Tuning a nanobody against a Rhizobium Bro-N protein

The target is a Bro-N domain-containing protein from Rhizobium, and the sequence used may be a single domain of it. The site spans strands near its N-terminus, a helix farther along the chain and adjoining loops.

Target sequence: MNTVTCHGHTIRMLNISGTIWIAAPDALRALGVDIARKGASVHLQKLPRTEVRLVTSSQYPDLFAGRRGNPRMNLVTEQGLALLREQSGKFCAG

Starting nanobody: QVQLVESGGGLVQVGGSLRLSCVVSGSIPSVNTMGWYRQAPGKRREMVADILSIGLPFYAGSVKGRFTISRDNAKKTSYLQMNNVKPEDTGVYYCRLKSGTEYWGQGTQVTVSS

In silico complex, binder last:
């Protein structure tokens, strides 16, 4: 698992079978989307299934580092992120 | 027809530096991942670094802090700056482009000597 920081937003990334996947909560926060009330998954419903993937803490424990109450997380591809940007705003606005 | 051409490989001393370049020719979608993979004799090809079209890099743990990947989207080029090289960095380095379809270069040899 890799992380980068962009204007105060931590972006978690994984390489899964040769494809880079981005933690969807991190991507949405970096786009300025409020996910505190309704979570991340409501914002991913329109994405193609090839661009979204649900993973668990047992599959990728480092992604969930020290957290115990949320065993699942959506990931998105860069193409999924591009689609979210069309609807949401700037990614890592400088 | 999409083609990837690596350059910059060669012999480098332990602790030294080397810079690899990969130029992509042909038409590709703007959203893509460029990367560098390597293969030592008798081993599987492994990821070294990837970089998203928006410039976010991803590194294998064994190279993090020593190697830097970058890209120039206008020139359709990726770069791998290899610093503080070790004997285990020896291998054939392959440029990779993924945009749905996966494309590979022919590879360039990097040999780290003591």
């Amino acid at each position: 698992m890799n992380t980068v920081t962009c204007h105060g937003h931590t972006i978690r990334m994984l390489n899964i079978s040769g494809t880079i996947w981005i933690a969807a909560p991190d991507a949405l926060r970096a786009l300025g989307v409020d996910i505190a009330r309704k979570g991340a998954s409501v914002h991913l419903q329109k994405l193609p299934r090839t661009e979204v993937r649900l993973v668990t803490s047992s599959q990728y424990p480092d992604l969930f580092a020290g957290r115990r109450g949320n065993p699942r997380m959506n990931l998105v591809t860069e193409q999924g992120l591009a689609l979210l940007r069309e609807q949401s705003g700037k990614f890592c606005a400088g | 027809q999409v083609q990837l051409v690596e350059s910059g490989g060669g012999l480098v001393q332990v602790g030294g530096s080397l810079r690899l370049s990969c130029v992509v020719s042909g038409s590709i979608p703007s959203v893509n991942t460029m990367g560098w993979y390597r293969q030592a004799p008798g081993k599987r090809r492994e990821m070294v670094a990837d970089i998203l079209s928006i410039g976010l890099p991803f590194y294998a743990g064994s190279v993090k802090g020593r190697f830097t990947i970058s890209r120039d989207n206008a020139k359709k080029t990726s770069y791998l700056q290899m610093n503080n090289v070790k004997p285990e960095d020896t291998g054939v380095y392959y440029c990779r482009l993924k945009s749905g379809t996966e494309y590979w270069g022919q590879g360039t040899q990097v040999t780290v000597s003591s």

Residues are numbered sequentially along each chain, not by an antibody scheme. All structures and changes in binding here are computer predictions, with no laboratory measurement behind them. Each trial mutates the running best, initially the starting nanobody, and is compared with it.

Q: The backbone of the binder's Y59, in CDR2, hydrogen bonds to target N2. What does Y to G at position 59 do?

A: The calculation is essentially indifferent, and the running best stays. Glycine keeps the backbone bond, which suggests that the ring adds little here.

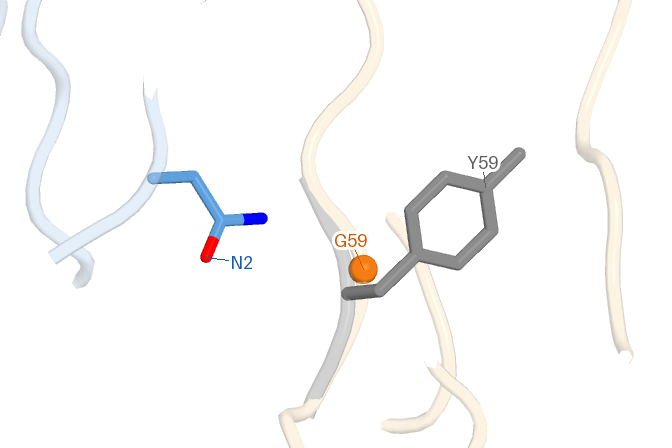
Y to G at position 59 beside target N2, with the old side chain gray, the new residue orange and the target blue. The close-ups each come from a single predicted structure, whose polar contacts are dashed; only those that persist from model to model count as bonds in the text.

Q: Next door, the binder's F58 rests against target N2, M13, L14, N15 and I20. How does F to T at position 58 fare?

A: It is strongly disfavored by the calculation, and no reliable complex emerges. Threonine is probably too small to cover the patch beneath the ring.

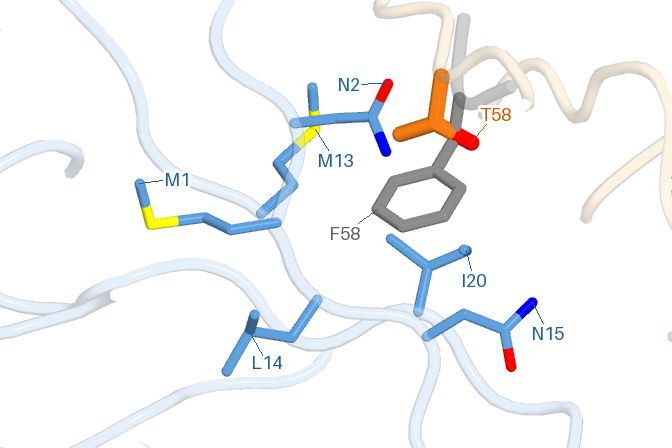
F to T at position 58, with target N2, M13, L14, N15 and I20.

Q: The binder's L52 in CDR2 contacts target I20, I22 and E78, while its R96 in CDR3 touches target G18 and hydrogen bonds to that backbone. What about L to W at position 52 with R to Y at position 96?

A: The pair is heavily disfavored, leaving the binding arrangement uncertain. Tryptophan may crowd the leucine's space, or tyrosine may miss the backbone bond; the effects cannot be separated.

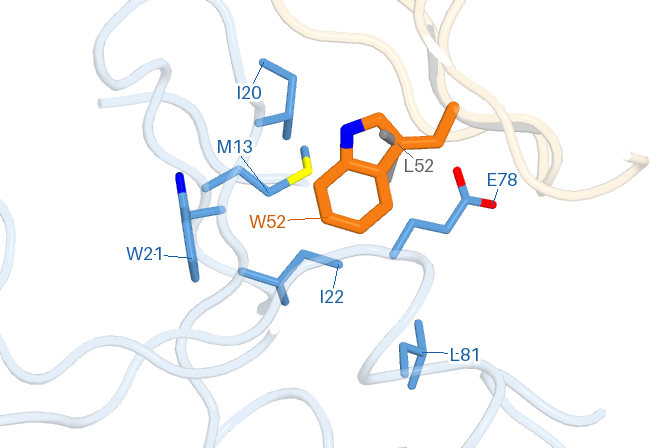
L to W at position 52, laid onto the earlier design's pose, with target I20, I22 and E78.

Q: In CDR2, the binder's D50 hydrogen bonds to target N15 and lies against I20. What follows from D to E at position 50?

A: The calculation favors it, and E50 enters the running best. Glutamate has the same partners, so the contacts do not explain the gain, though the longer side chain may reach them more comfortably.

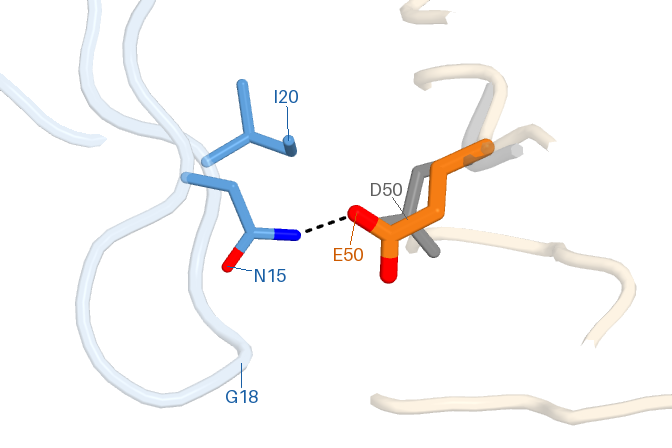
D to E at position 50, with target N15, G18 and I20.

Q: The binder's V31 in CDR1 leans on target E78 and Q79, and its R96 bonds to the target's G18 backbone. What happens with V to N at position 31 and R to E at position 96?

A: This variant is sharply disfavored and has no trustworthy placement. Glutamate cannot donate arginine's hydrogen bond, and asparagine puts a polar group where valine packed. Either could be responsible.

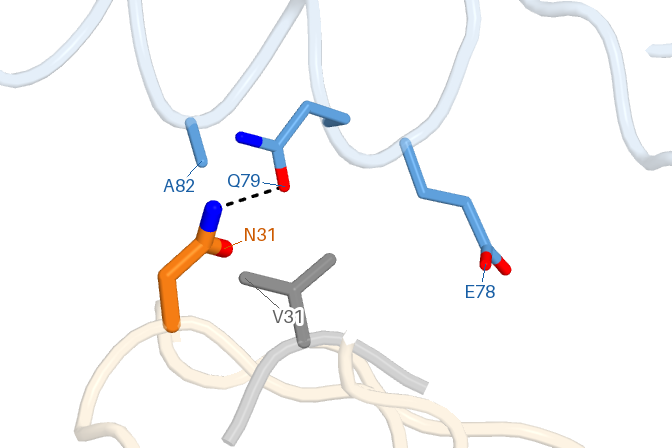
V to N at position 31, with target E78, Q79 and A82.

Q: The binder's S53 bonds to target E78 through backbone and side chain, and its F58 covers the patch around target M13 and I20. How do S to T at position 53 and F to Y at position 58 fare?

A: Together they are favored by the calculation, and both carry forward. Y58 keeps the ring's contacts and adds a hydrogen bond to the target's N15 backbone, while T53 shows only its backbone bond to E78 in this model. The new bond is a plausible source of the gain, but neither mutation is tested alone.

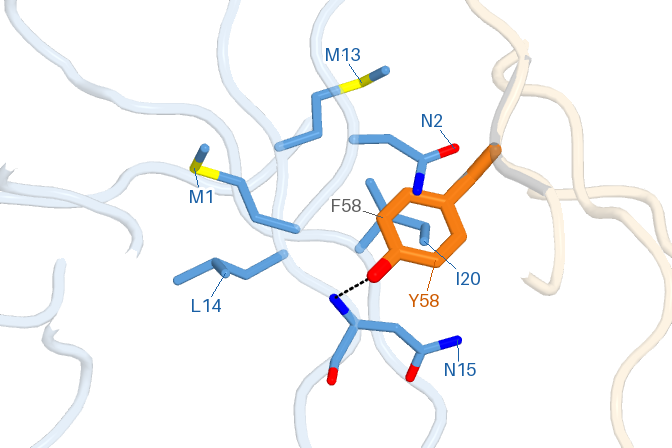
F to Y at position 58, with target N2, M13, L14, N15 and I20.

Q: The binder's L52 sits against target I20, I22 and E78. What does L to K at position 52 do?

A: The calculation strongly disfavors it and finds no dependable complex. Although E78 offers an opposite charge, placing lysine against the isoleucines probably costs more than a salt bridge could repay.

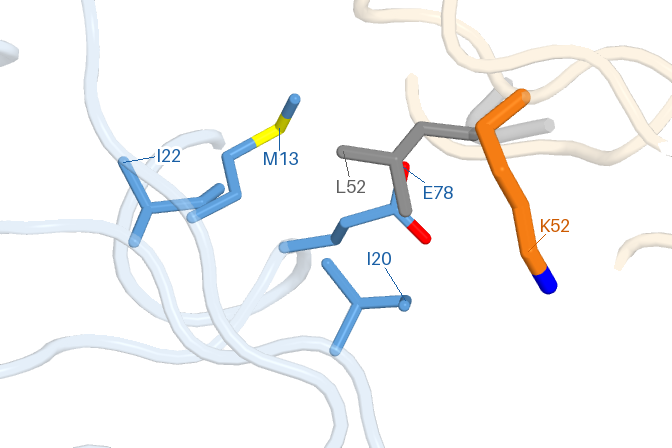
L to K at position 52, with target M13, I20, I22 and E78.

Q: The binder's L56, in CDR2, touches target V4, C6, M13 and F91. What comes of L to F at position 56?

A: Phenylalanine is favored and joins the running best. It retains those contacts and also reaches target I11, so the larger ring seems to fill this hydrophobic patch more completely.

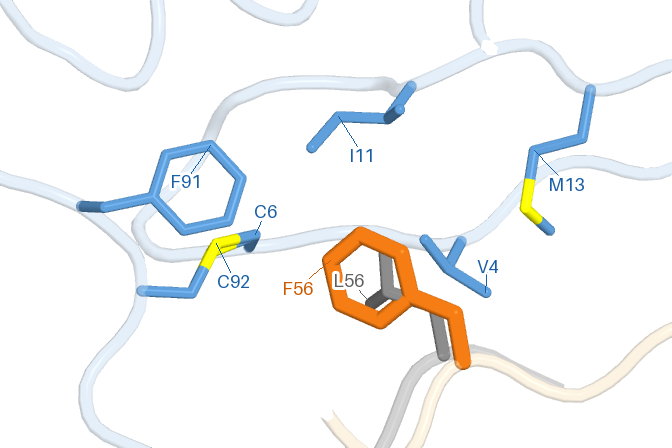
L to F at position 56, with target V4, C6, I11, M13 and F91.

Q: The binder's Y58 covers its patch and bonds to the target's N15 backbone, while its K98 in CDR3 hydrogen bonds to target T19. What about Y to D at position 58 with K to H at position 98?

A: The combination is heavily disfavored, with no credible placement on the target. A short, charged aspartate is probably a poor substitute for the ring, though histidine may also fall short of T19.

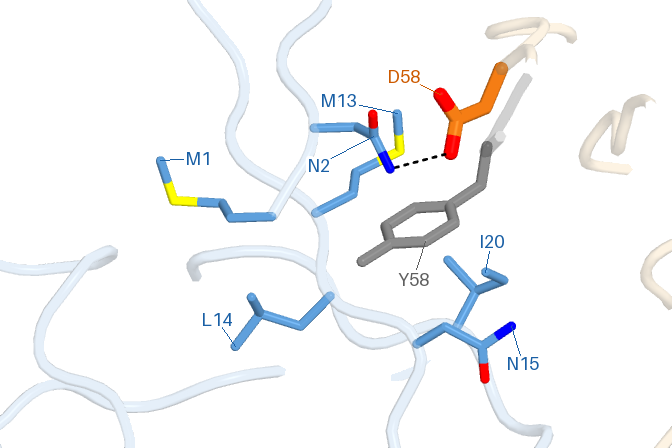
Y to D at position 58, with target N2, M13, L14, N15 and I20.

Q: The binder's Y58 and Y59 bond to the target's N15 backbone and N2, respectively. What happens with Y to W at position 58 and Y to H at position 59?

A: The calculation disfavors them by a wide margin. W58 covers the same patch plus target M1 but lacks the N15 bond, and H59 only grazes N2. The binder's E50 also loses target I20, and its P57 loses V4. The bulkier ring may displace the loop, although histidine could contribute.

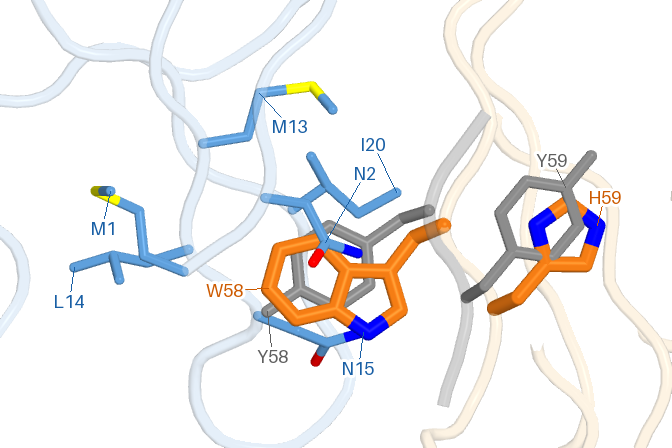
Y to W at position 58 and Y to H at position 59, with target M1, N2, M13, N15 and I20.

Q: The binder's I54 in CDR2 rests on target E78 and bonds to it through the backbone, as its Y59 bonds to N2. How do I to T at position 54 and Y to F at position 59 fare?

A: They are disfavored. Both backbone bonds survive, and T54 adds another with target G94, but it no longer packs against E78. Since position 59 tolerated glycine, that lost packing is the likelier cause.

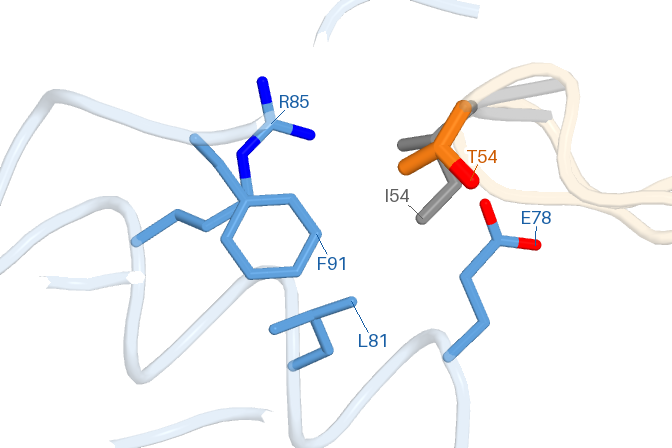
I to T at position 54, with target E78, L81, R85 and F91.

Q: The binder's N32 in CDR1 just brushes target E78, which its I54 packs against. What follows from N to Y at position 32 and I to Y at position 54?

A: The calculation disfavors the pair. Y32 still hardly meets E78, whereas Y54 keeps the old contacts, reaches target L81, R85 and F91, and bonds to the A82 backbone. Meanwhile the binder's V31 loses target Q79. The added bulk may shift the binder, but the contacts give no clear explanation.

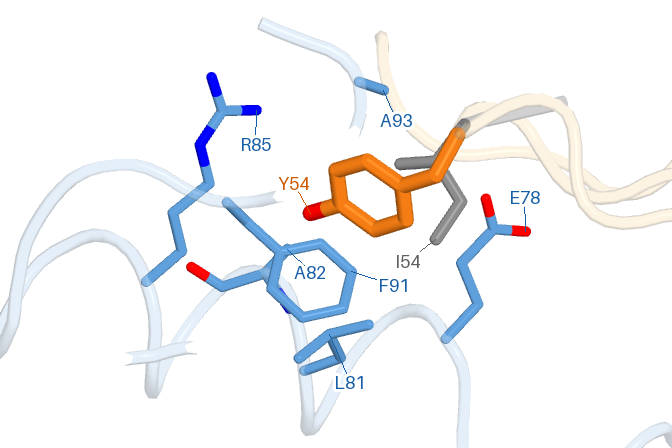
I to Y at position 54, with target E78, L81, A82, R85 and F91.

Q: The binder's E50 bonds to target N15 and touches I20, and its I54 lies on E78. What do E to M at position 50 and I to M at position 54 do?

A: Both enter the running best, as the pair is favored by the calculation. M50 trades the hydrogen bond for packing against N15 and still touches I20. M54 keeps its hold on E78 and extends to target L81. Flexible, nonpolar side chains may suit both spots, though their separate contributions are unknown.

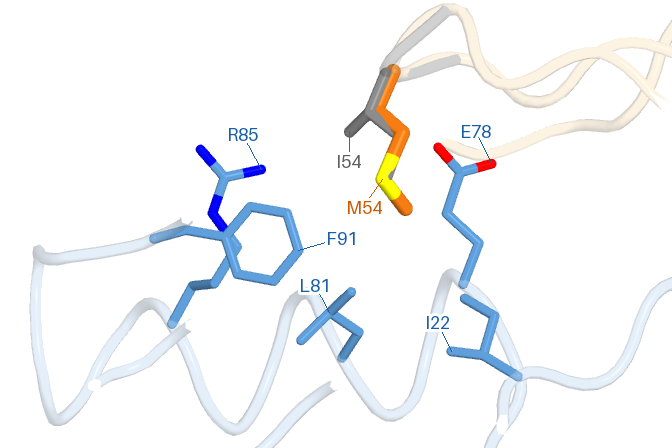
I to M at position 54, with target I22, E78, L81, R85 and F91.

Q: The binder's L52 still meets target I20, I22 and E78. What about L to R at position 52?

A: Arginine is strongly disfavored, and the model cannot place the binder with confidence. As with lysine, a long, charged side chain appears ill suited to the isoleucines.

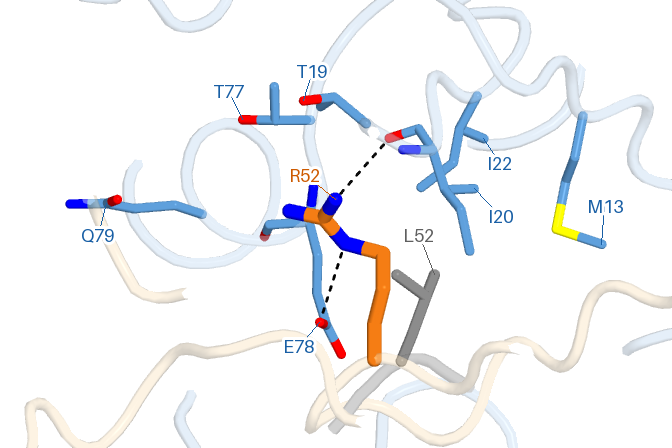
L to R at position 52, with target M13, I20, I22 and E78.

Q: The binder's Y58 now touches target M1 along with its earlier patch and retains its N15 backbone bond. How does Y to Q at position 58 fare?

A: The calculation weighs heavily against it. Q58 hydrogen bonds to target N2 but packs only against N2 and I20. The binder's F56 also loses target I11, and its Y59 loses the N2 bond, suggesting that the ring helps seat its neighbors.

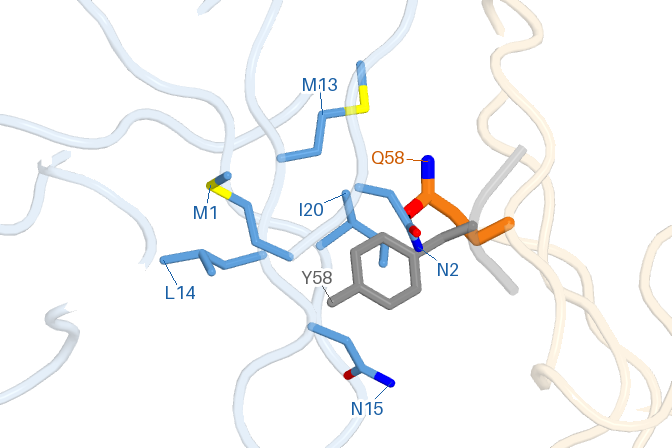
Y to Q at position 58, with target M1, N2, M13, N15 and I20.

Q: The binder's M50 contacts target N15 and I20, next to its L52 on I20, I22 and E78. What comes of M to D at position 50 with L to F at position 52?

A: The pair is sharply disfavored. D50 touches only I20, while F52 adds target M13. The binder's T53 loses a side-chain bond to E78 that is present in the running best, and its R96 stops packing on G18. The ring may wedge the surfaces apart, though aspartate could share the blame.

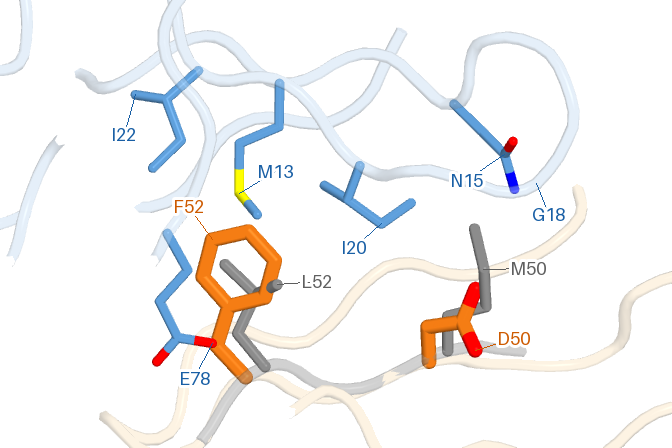
M to D at position 50 and L to F at position 52, with target M13, N15, I20, I22 and E78.

Q: With the binder's L52 on target I20, I22 and E78, and its Y59 backbone bonded to N2, what do L to F at position 52 and Y to L at position 59 do?

A: They are strongly disfavored by the calculation. Both positions keep their partners and the binder's M50 gains target G18, but T53 again loses its side-chain bond to E78. That repeated loss points to phenylalanine fitting poorly, although it is never tested alone.

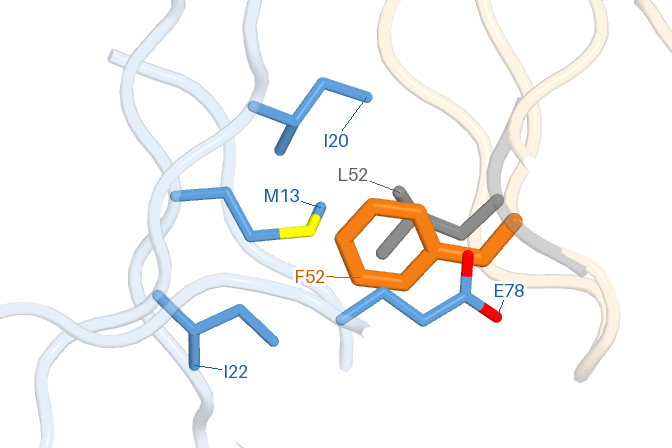
L to F at position 52, with target M13, I20, I22 and E78.

Q: The binder's Y58 spans target M1, N2, M13, L14, N15 and I20. What happens with Y to N at position 58?

A: Asparagine is disfavored, though less severely than glutamine. It bonds to target N2 and packs against N2, M13 and I20, but loses M1, L14 and N15. The new bond apparently cannot replace the ring's coverage and its bond to the N15 backbone.

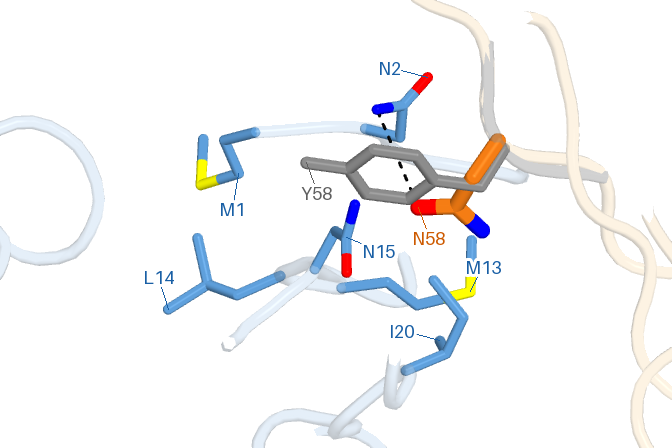
Y to N at position 58, with target M1, N2, M13, N15 and I20.

Q: Starting from the same binder Y58, with its broad packing and bond to the target's N15 backbone, how does Y to R at position 58 fare?

A: The calculation heavily disfavors it and yields no convincing complex. Arginine has the reach, but its charge and flexibility probably make it a poor match for this partly nonpolar surface.

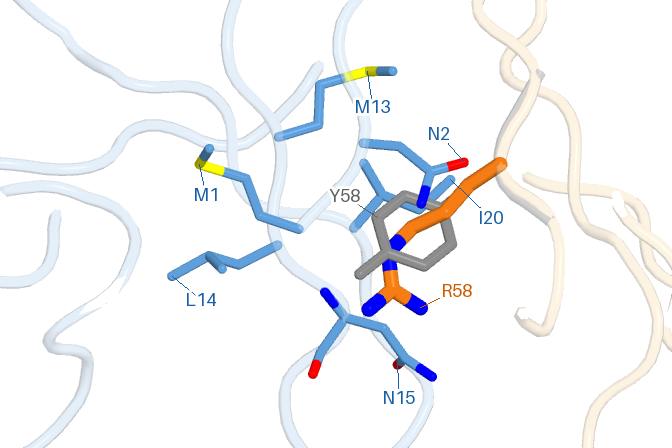
Y to R at position 58, laid onto the earlier design's pose, with target N2, M13, N15 and I20.

The overall best design carries D to M at position 50, S to T at position 53, I to M at position 54, L to F at position 56 and F to Y at position 58, all in CDR2. The calculation strongly favors it over the start, and its interface is predicted with confidence.

Final nanobody: QVQLVESGGGLVQVGGSLRLSCVVSGSIPSVNTMGWYRQAPGKRREMVAMILTMGFPYYAGSVKGRFTISRDNAKKTSYLQMNNVKPEDTGVYYCRLKSGTEYWGQGTQVTVSS

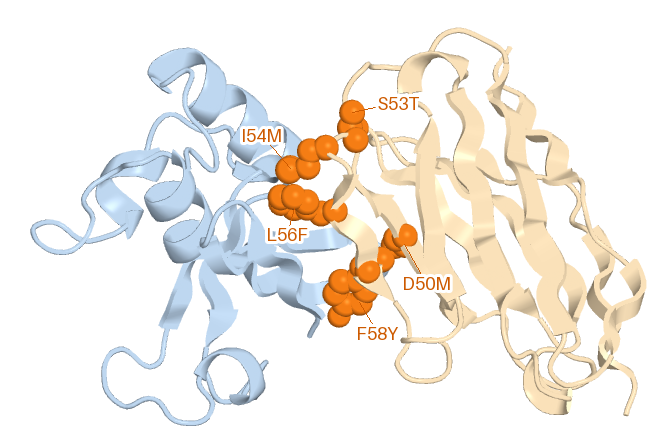
The final complex, with the target pale blue, the binder pale orange and side chains that differ from the start as orange spheres.

Against this target, the predictions favor a closely fitted, largely nonpolar CDR2. Binder position 58 does best with tyrosine, covering the patch around target M13 and I20 and bonding to the N15 backbone. Position 52 suits leucine against target I20 and I22, and position 56 prefers phenylalanine among target V4, C6, I11, M13 and F91. Methionines at positions 50 and 54 are favored as a pair, while T53 hydrogen bonds to target E78. Position 59 seems to matter mainly through its backbone. The binder's V31 and R96 flank these contacts and seem worth keeping, though they are only changed alongside other residues.

The predictions argue against positive charge at position 52 and against small, polar or charged replacements for the ring at position 58. Variants with an aromatic ring at 52, tryptophan at 58, or threonine or tyrosine at 54 are also disfavored, although each carries a second mutation. Extra bulk is favored where there appears to be room, as at position 56, but added contacts alone do not ensure better predicted binding.